# Mutating a minibinder against a DUF403 protein

The starting design is a helical minibinder of 68 residues. It lays its first helix across a largely helical surface of its target, a DUF403 domain-containing protein from Gammaproteobacteria. All structures and binding outcomes here are computed, not measured.

Target sequence: MLSRTASELFWMARYLERAESYARVLDVTWKLSMIPRHSQQSRDLALPLNLSMTHELFQARHARFTMSNLLNFFALDGNNPCSIYSCVEMAWNNAHAVRGSLSAEVWESINATRIELRTLRQQGLGELGSDGFLSG

Starting design: MRFLRSKLLFLRYRAIVALLPVDDSPEVRRALREVRREYRRFYESLSPEEQRRFRRDFPEFFRALLNN

The two are predicted to dock like this:
């Protein structure tokens, strides 16, 4: 059984692993969506939904199955527990609970990442962030 | 939000490094090896130009690759 500090650090790492995995999946999905005349585009766009089993939740929140709607759902939607935003918020809660065990650099970095995601939620992905959001 | 994936990988690495002195278990040591391999794979997938840009713009991530 993990100590309280170990448990918080373990789950911080686990949520960040989930966030990174979905960022990777979205990056692949985005790149595939940019291939002209790709006959399997609908199947490729469904990849993150198939991996997360969140089809019903997605359909309740978005009328159309588009790359823009997928990016919002998996990057920024707080109601999607698999979204990068939700995972980073959970990791932040873990990090906050054990901030004395983290270097200032790490604490500032997760804070900055959280603030950037909150800012993107206010702006929306459709303007400036989507092209550079995943590929960096 | 440039380099989101890189930031998430770095934070994951640092969380596991912080966990090791508190829970030195085979599972934690395996997770550390796995995340270091992912960092190396990510870096090696970059073109030489991208690698130079990465080293310049994210020295803390590059230092993480050096500490195997």
């Amino acid at each position: 059984m993990l100590s309280r500090t170990a448990s918080e650090l373990f789950w911080m790492a686990r949520y960040l692993e989930r966030a990174e995995s979905y960022a990777r999946v979205l990056d692949v999905t985005w790149k595939l969506s940019m291939i002209p005349r790709h006959s399997q585009q609908s199947r490729d766009l469904a990849l993150p939904l198939n991996l997360s089993m969140t089809h019903e939740l997605f359909q309740a929140r978005h009328a159309r199955f588009t790359m823009s709607n997928l990016l919002n759902f998996f990057a920024l939607d707080g109601n999607n527990p698999c979204s990068i935003y939700s995972c980073v918020e959970m990791a932040w809660n873990n990090a906050h609970a054990v901030r004395g065990s983290l270097s200032a650099e790490v604490w500032e970095s997760i804070n900055a990442t959280r603030i950037e995601l909150r800012t993107l939620r206010q702006q929306g992905l459709g303007e400036l962030g989507s092209d550079g959001f995943l590929s960096g | 939000m440039r380099f989101l994936r890189s930031k998430l990988l770095f934070l994951r690495y640092r969380a596991i490094v912080a966990l090791l002195p508190v829970d030195d278990s085979p599972e934690v040591r395996r997770a550390l090896r796995e995340v270091r391999r992912e960092y190396r794979r990510f870096y090696e997938s970059l073109s030489p130009e991208e690698q130079r840009r990465f080293r310049r713009d994210f020295p803390e991530f590059f230092r993480a690759l050096l500490n195997n």

Binder L4, L8, L11, A15, A18, L19 and V22 form a nonpolar stripe that runs from target F133, past L16 and L9, to A6. Alongside it, binder R5, K7, R12 and R14 form salt bridges with target E20, E116, E17 and E105, respectively. Each candidate is made from and compared with the parent sequence, the best design so far.

## Candidate 1

The mutations are L to A at position 8, F to I at 10 and R to Y at 14. Binder L8 rests on target A19 and E20, while binder F10 grazes target E105 and S109. Binder R14 engages target S103, E105 and V106.

The calculation strongly disfavors the set and finds no reliable binding arrangement. Lost leucine packing or a lost salt bridge could be responsible.

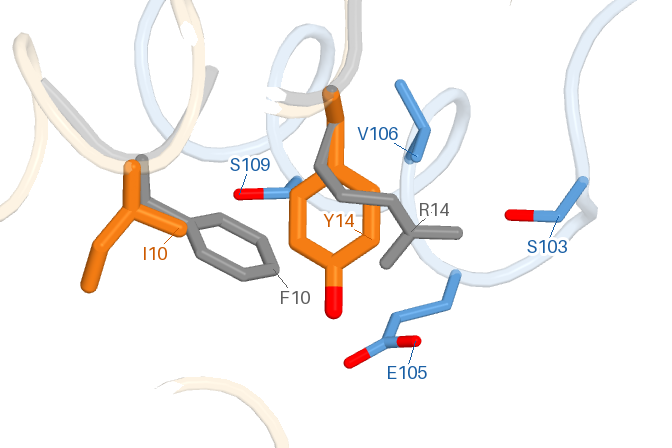
R to Y at 14 and F to I at 10, overlaid on the parent's pose near target S103, E105, V106 and S109, with old side chains gray, new ones orange and target residues blue. Dashes in these pictures mark polar contacts in a single prediction; some don't hold up in repeat predictions, and the text doesn't count them.

## Candidate 2

This candidate changes R to N at position 2, A to V at 18 and V to E at 22. Binder R2 has no stable target partner, A18 touches target L9, and V22 touches target T5 and A6.

The combination is predicted to be very harmful, and the binder's placement becomes uncertain. Crowding at 18 and charge at a nonpolar contact are both plausible causes.

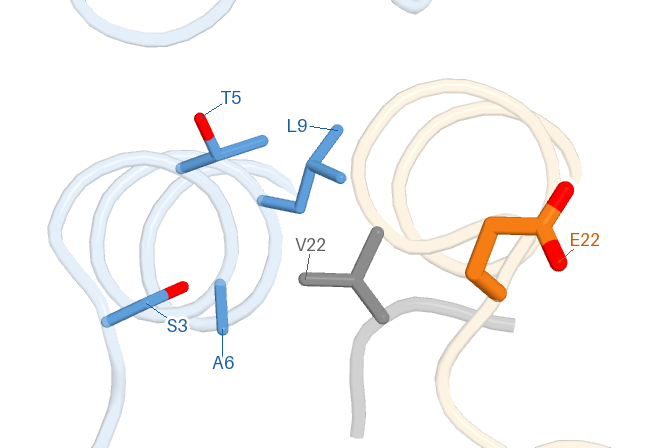
V to E at 22, overlaid on the parent's pose near target T5, A6 and L9.

## Candidate 3

The mutations are R to I at position 2, L to V at 4, R to M at 12 and R to T at 63. Binder L4 contacts target I84 and F133, and R12 pairs with target E17. Positions 2 and 63 make no lasting contact.

The calculation disfavors this candidate. Binder V4 keeps only target F133, and binder M12 lies against target L16 and E17 without a salt bridge. Either loss may contribute.

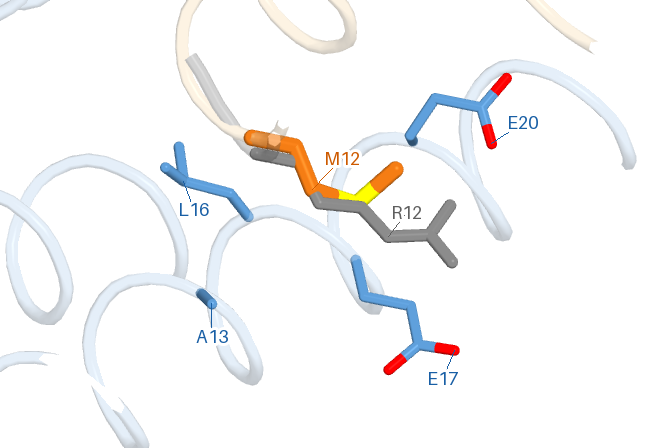
R to M at 12, with target A13, L16, E17 and E20.

## Candidate 4

Here R to N at position 2 accompanies R to W at 5 and L to F at 11. Binder R5 pairs with target E20 and touches A23 and R24, while binder L11 sits among target L16, S109 and I110.

The set is predicted to be harmful, with no dependable pose. The aromatic rings may fit poorly where more flexible side chains lie in the parent.

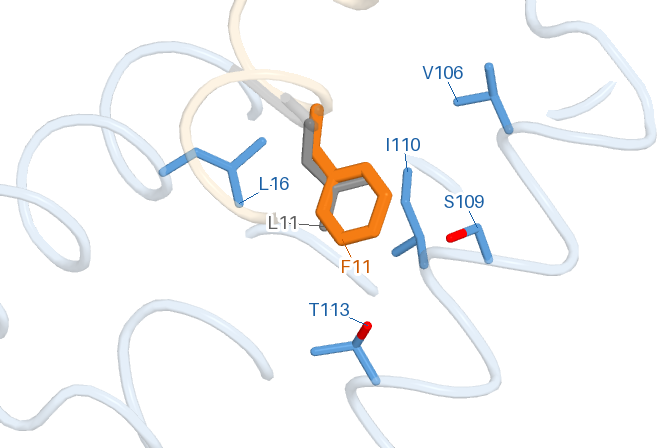
L to F at 11, with target L16, V106, S109 and I110.

## Candidate 5

The mutations are L to F at position 4, I to V at 16 and E to A at 27. Binder L4 contacts target I84 and F133, whereas I16 and E27 only brush target A13 and F10, respectively.

This candidate is disfavored by the calculation. Binder F4 reaches target E116, L117 and F133, and new backbone hydrogen bonds form with target L134. However, binder A15 loses target M12 and V22 loses target T5, suggesting that gains at one end of the helix unsettle the rest.

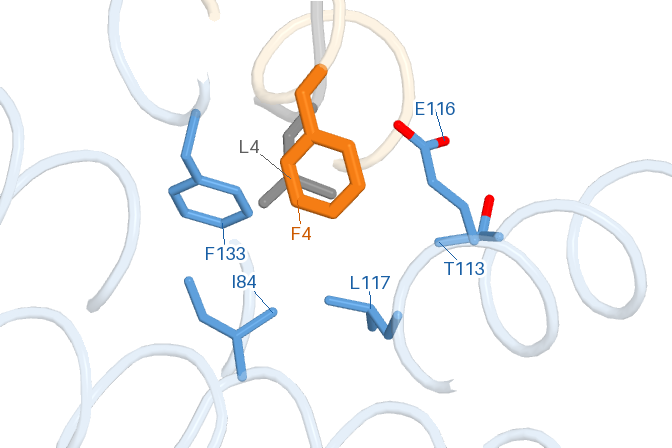
L to F at 4, with target I84, E116, L117 and F133.

## Candidate 6

A single mutation, D to E at position 23, lengthens a loop residue that touches target L2.

It is predicted to be helpful, and E23 enters the parent sequence. The contact with target L2 persists, and binder E34 now lies near the like-charged target E17. These contacts do not explain the gain.

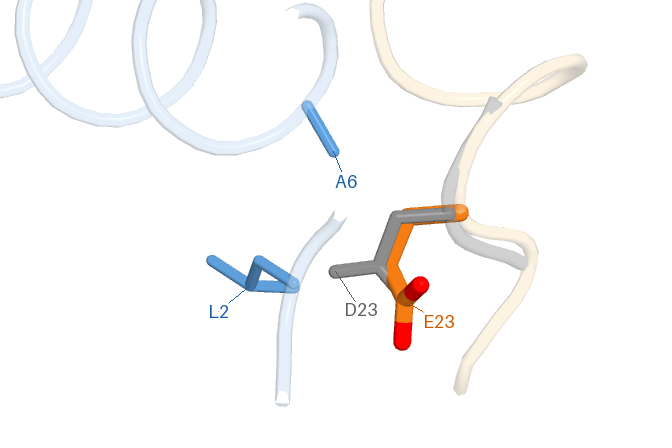
D to E at 23, with target L2 and A6.

## Candidate 7

V to I at position 28 enlarges a second-helix residue with no regular target contact.

The calculation disfavors it. Binder I28 likewise finds no partner, and E34 is no longer close to target E17. Neither observation accounts for the result.

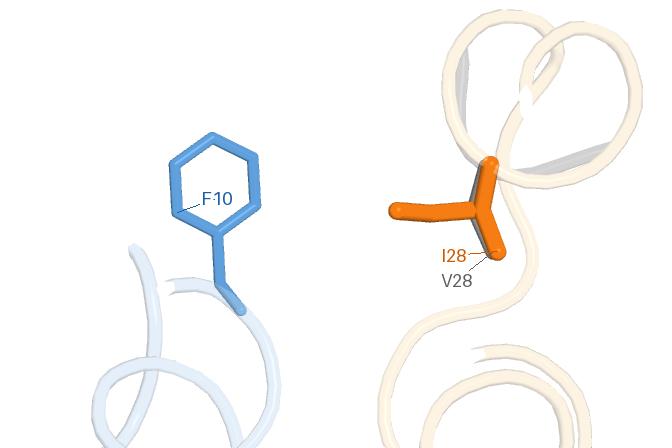
V to I at 28, with target F10.

## Candidate 8

A to L at position 18 replaces a methyl group that rests against target L9.

The mutation is predicted to be very harmful, and the binder cannot be placed reliably. Because it comes alone, it shows that position 18 is sensitive, probably because the helix lies too close to the target to admit leucine.

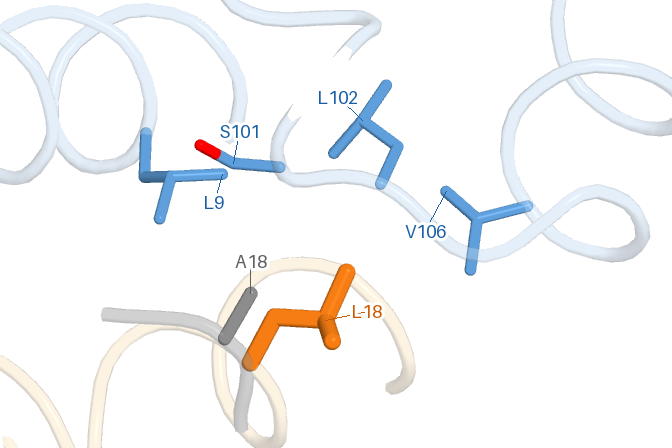
A to L at 18, with target L9, S101, L102 and V106.

## Candidate 9

The mutations are R to K at position 14, V to I at 22 and F to L at 42. Binder R14 engages target S103, E105 and V106, V22 touches target T5 and A6, and F42 skims target S135.

The calculation favors the set, and all three join the parent sequence. Binder K14 retains only target V106, I22 keeps both partners, and L42 has none. Binder F10 now leans on target E105. Isoleucine may fill its site better, but no single mutation can be credited.

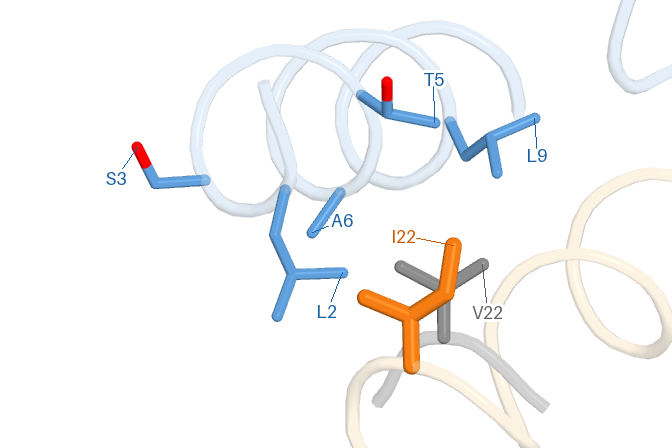
V to I at 22, with target L2, T5, A6 and L9.

## Candidate 10

This candidate changes L to F at position 11, K to Y at 14 and A to M at 18. Binder L11 contacts target L16, S109 and I110, K14 contacts target V106, and A18 contacts target L9.

It is predicted to be harmful. Those contacts all survive, while binder Y14 adds target L102 and a hydrogen bond to the S103 backbone, and M18 adds target S101. Binder F10 loses target E105. Extra contacts need not mean a better fit, and the added bulk may disturb how the helix sits.

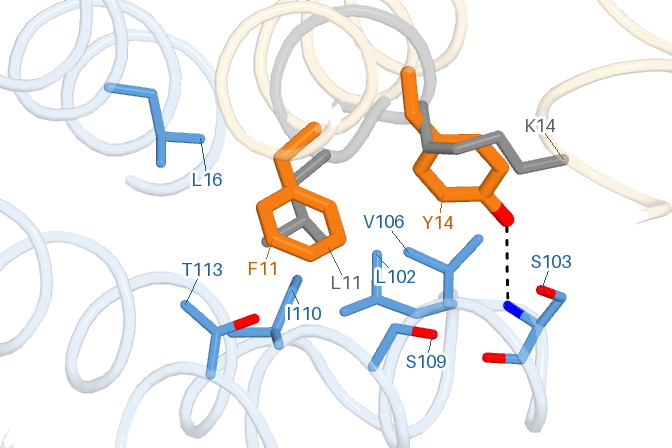
L to F at 11 and K to Y at 14, with target L16, L102, S103, V106, S109 and I110.

## Candidate 11

R to Y at position 5 replaces an arginine that pairs with target E20 but also lies against the positive target R24.

The calculation disfavors the exchange. Tyrosine touches both residues and hydrogen-bonds to target R24, while binder R12 switches its salt bridge from target E17 to E20. The original pairing appears to be worth more than relief from the nearby positive charge.

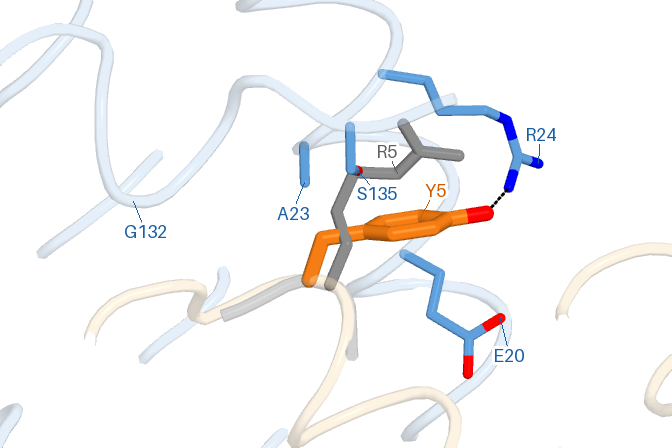
R to Y at 5, with target E20, A23 and R24.

## Candidate 12

The mutations are M to V at position 1, L to S at 8 and L to V at 19. Binder M1 touches target F133, L8 touches target A19 and E20, and L19 touches target A6, L9 and F10.

The candidate is strongly disfavored by the calculation, and no convincing complex emerges. Shortening three side chains probably strips away too much nonpolar packing.

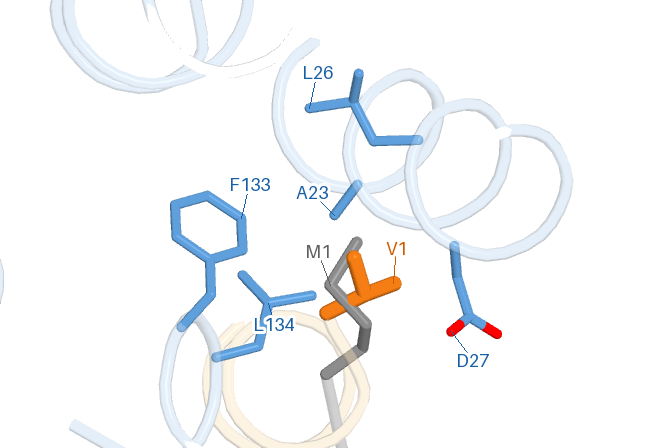
M to V at 1, overlaid on the parent's pose near target A23, F133 and L134.

## Candidate 13

Here the mutations are R to V at position 2, F to L at 10 and A to V at 15. Binder R2 has no settled partner, binder F10 touches target E105, and A15 meets target M12 and A13.

The set is predicted to be very harmful. Binder V2 gains target L134, while L10 loses target E105. Binder V15 now reaches target L9, which A18 loses, and R12 loses its salt bridge. Valine at 15 may wedge the helix outward.

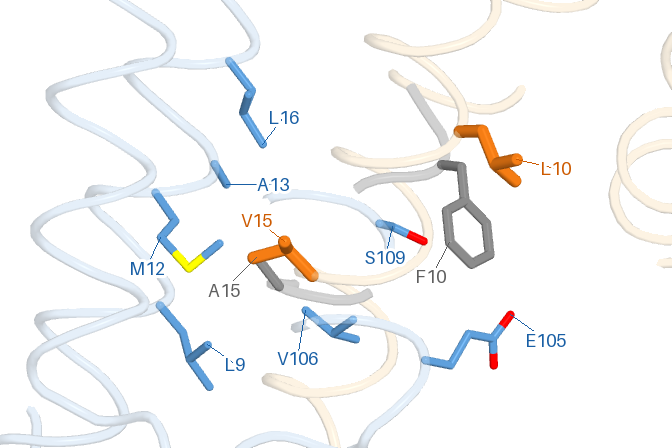
A to V at 15 and F to L at 10, with target L9, M12, A13 and E105.

## Candidate 14

F to H at position 10 alters the ring that lies against target E105.

The calculation disfavors it. Histidine makes only glancing contact there, so the larger, less polar phenylalanine probably covers this surface better.

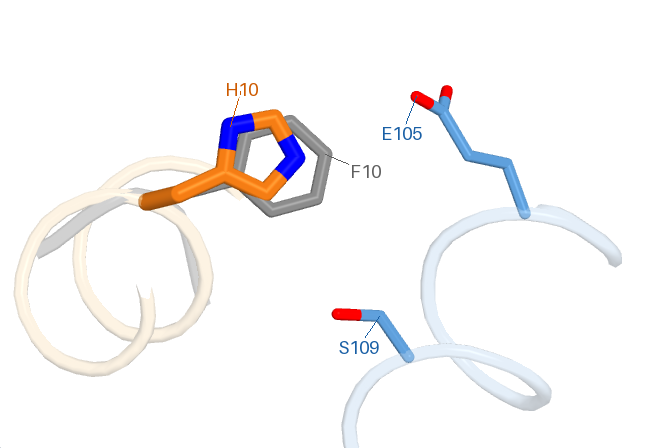
F to H at 10, with target E105 and S109.

## Candidate 15

The mutations are R to K at position 12, E to L at 38 and E to W at 60. Binder R12 pairs with target E17, E38 pairs with target R24 near E20, and E60 lies near target E105.

The combination is predicted to be very harmful. With no trustworthy pose and three simultaneous mutations, the cause remains unclear.

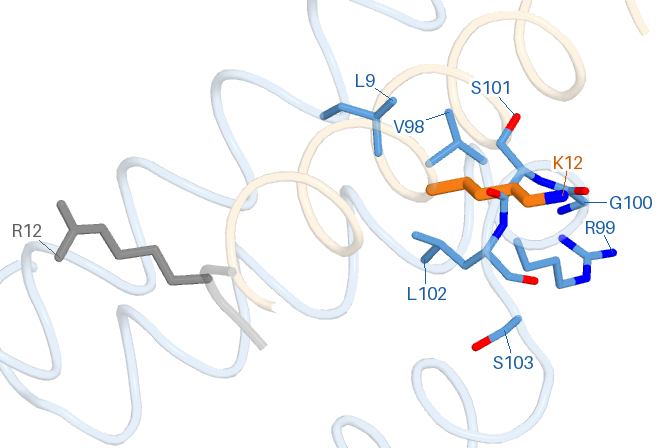
R to K at 12, overlaid on the parent's pose, with target L9 and V98 through S103.

## Candidate 16

K to D at position 14 reverses the charge of a residue touching target V106.

The calculation strongly disfavors it. Aspartate keeps that contact, but binder F10 loses target E105. Repulsion from this glutamate is a likely cause, perhaps compounded by aspartate's low helix propensity.

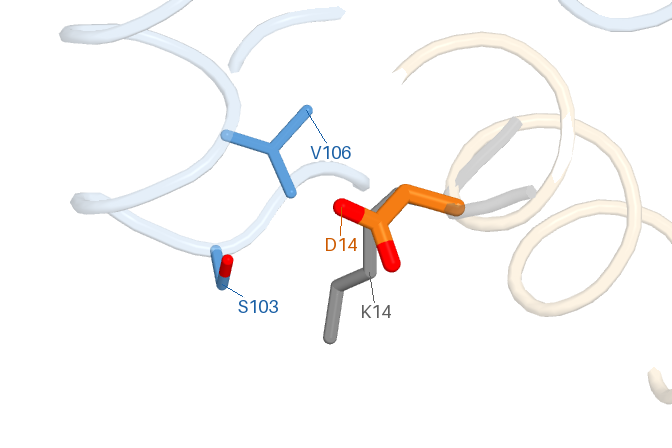
K to D at 14, with target S103 and V106.

## Candidate 17

E to R at position 34 reverses the charge of a second-helix residue with no persistent target contact in the parent.

The mutation is predicted to be helpful and passes into the parent sequence. Binder R34 forms a salt bridge with target E17, which probably gives the second helix its own hold on the target.

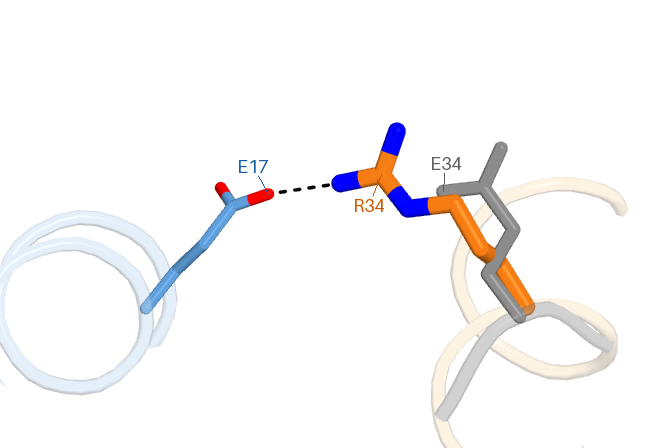
E to R at 34, with target E17.

## Candidate 18

The mutations are K to R at position 7, R to A at 12, A to S at 31 and E to N at 38. Binder K7 pairs with target E116, and R12 contacts target A13 and E17. Binder A31 has no consistent partner, and E38 lies near target E20.

The calculation favors the set, and all four are kept. Binder R7 preserves the salt bridge, A12 touches target A13, S31 grazes target E17, and N38 removes a negative charge near target E20. Binder L11 gains target V106, and I16 settles onto target A13. With binder R34 already serving target E17, arginine at 12 may be dispensable, although the individual effects cannot be separated.

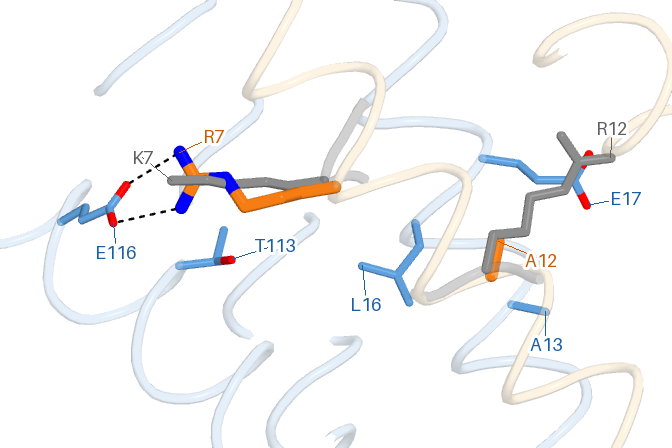
R to A at 12 and K to R at 7, with target A13, L16, E17 and E116.

## What the predictions favor

Candidate 18 is the best design overall. The calculation strongly favors it over the start and models its interface with confidence.

Final design: MRFLRSRLLFLAYKAIVALLPIEDSPEVRRSLRRVRRNYRRLYESLSPEEQRRFRRDFPEFFRALLNN

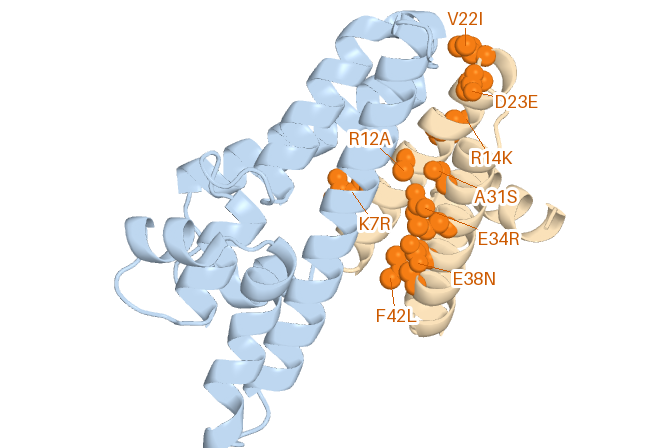
The final complex, with the target pale blue, the binder pale orange and side chains that differ from the start as orange spheres.

The predictions favor a closely fitting nonpolar helix face, with leucines at binder positions 4, 8, 11 and 19, alanines at 15 and 18, and phenylalanine at 10. Methionine at 1 caps one end, and isoleucine at 22 and glutamate at 23 cap the other. Around this face, they favor arginines at 5, 7 and 34 opposite target E20, E116 and E17, and a positive residue at 14.

They argue against enlarging 15 or 18, shortening 8, placing aromatic rings at 4, 5 or 11, and putting an acid at 14. Single mutations support the preferences at 5, 10, 14, 18, 23 and 34, while the others rest on grouped mutations and are less certain.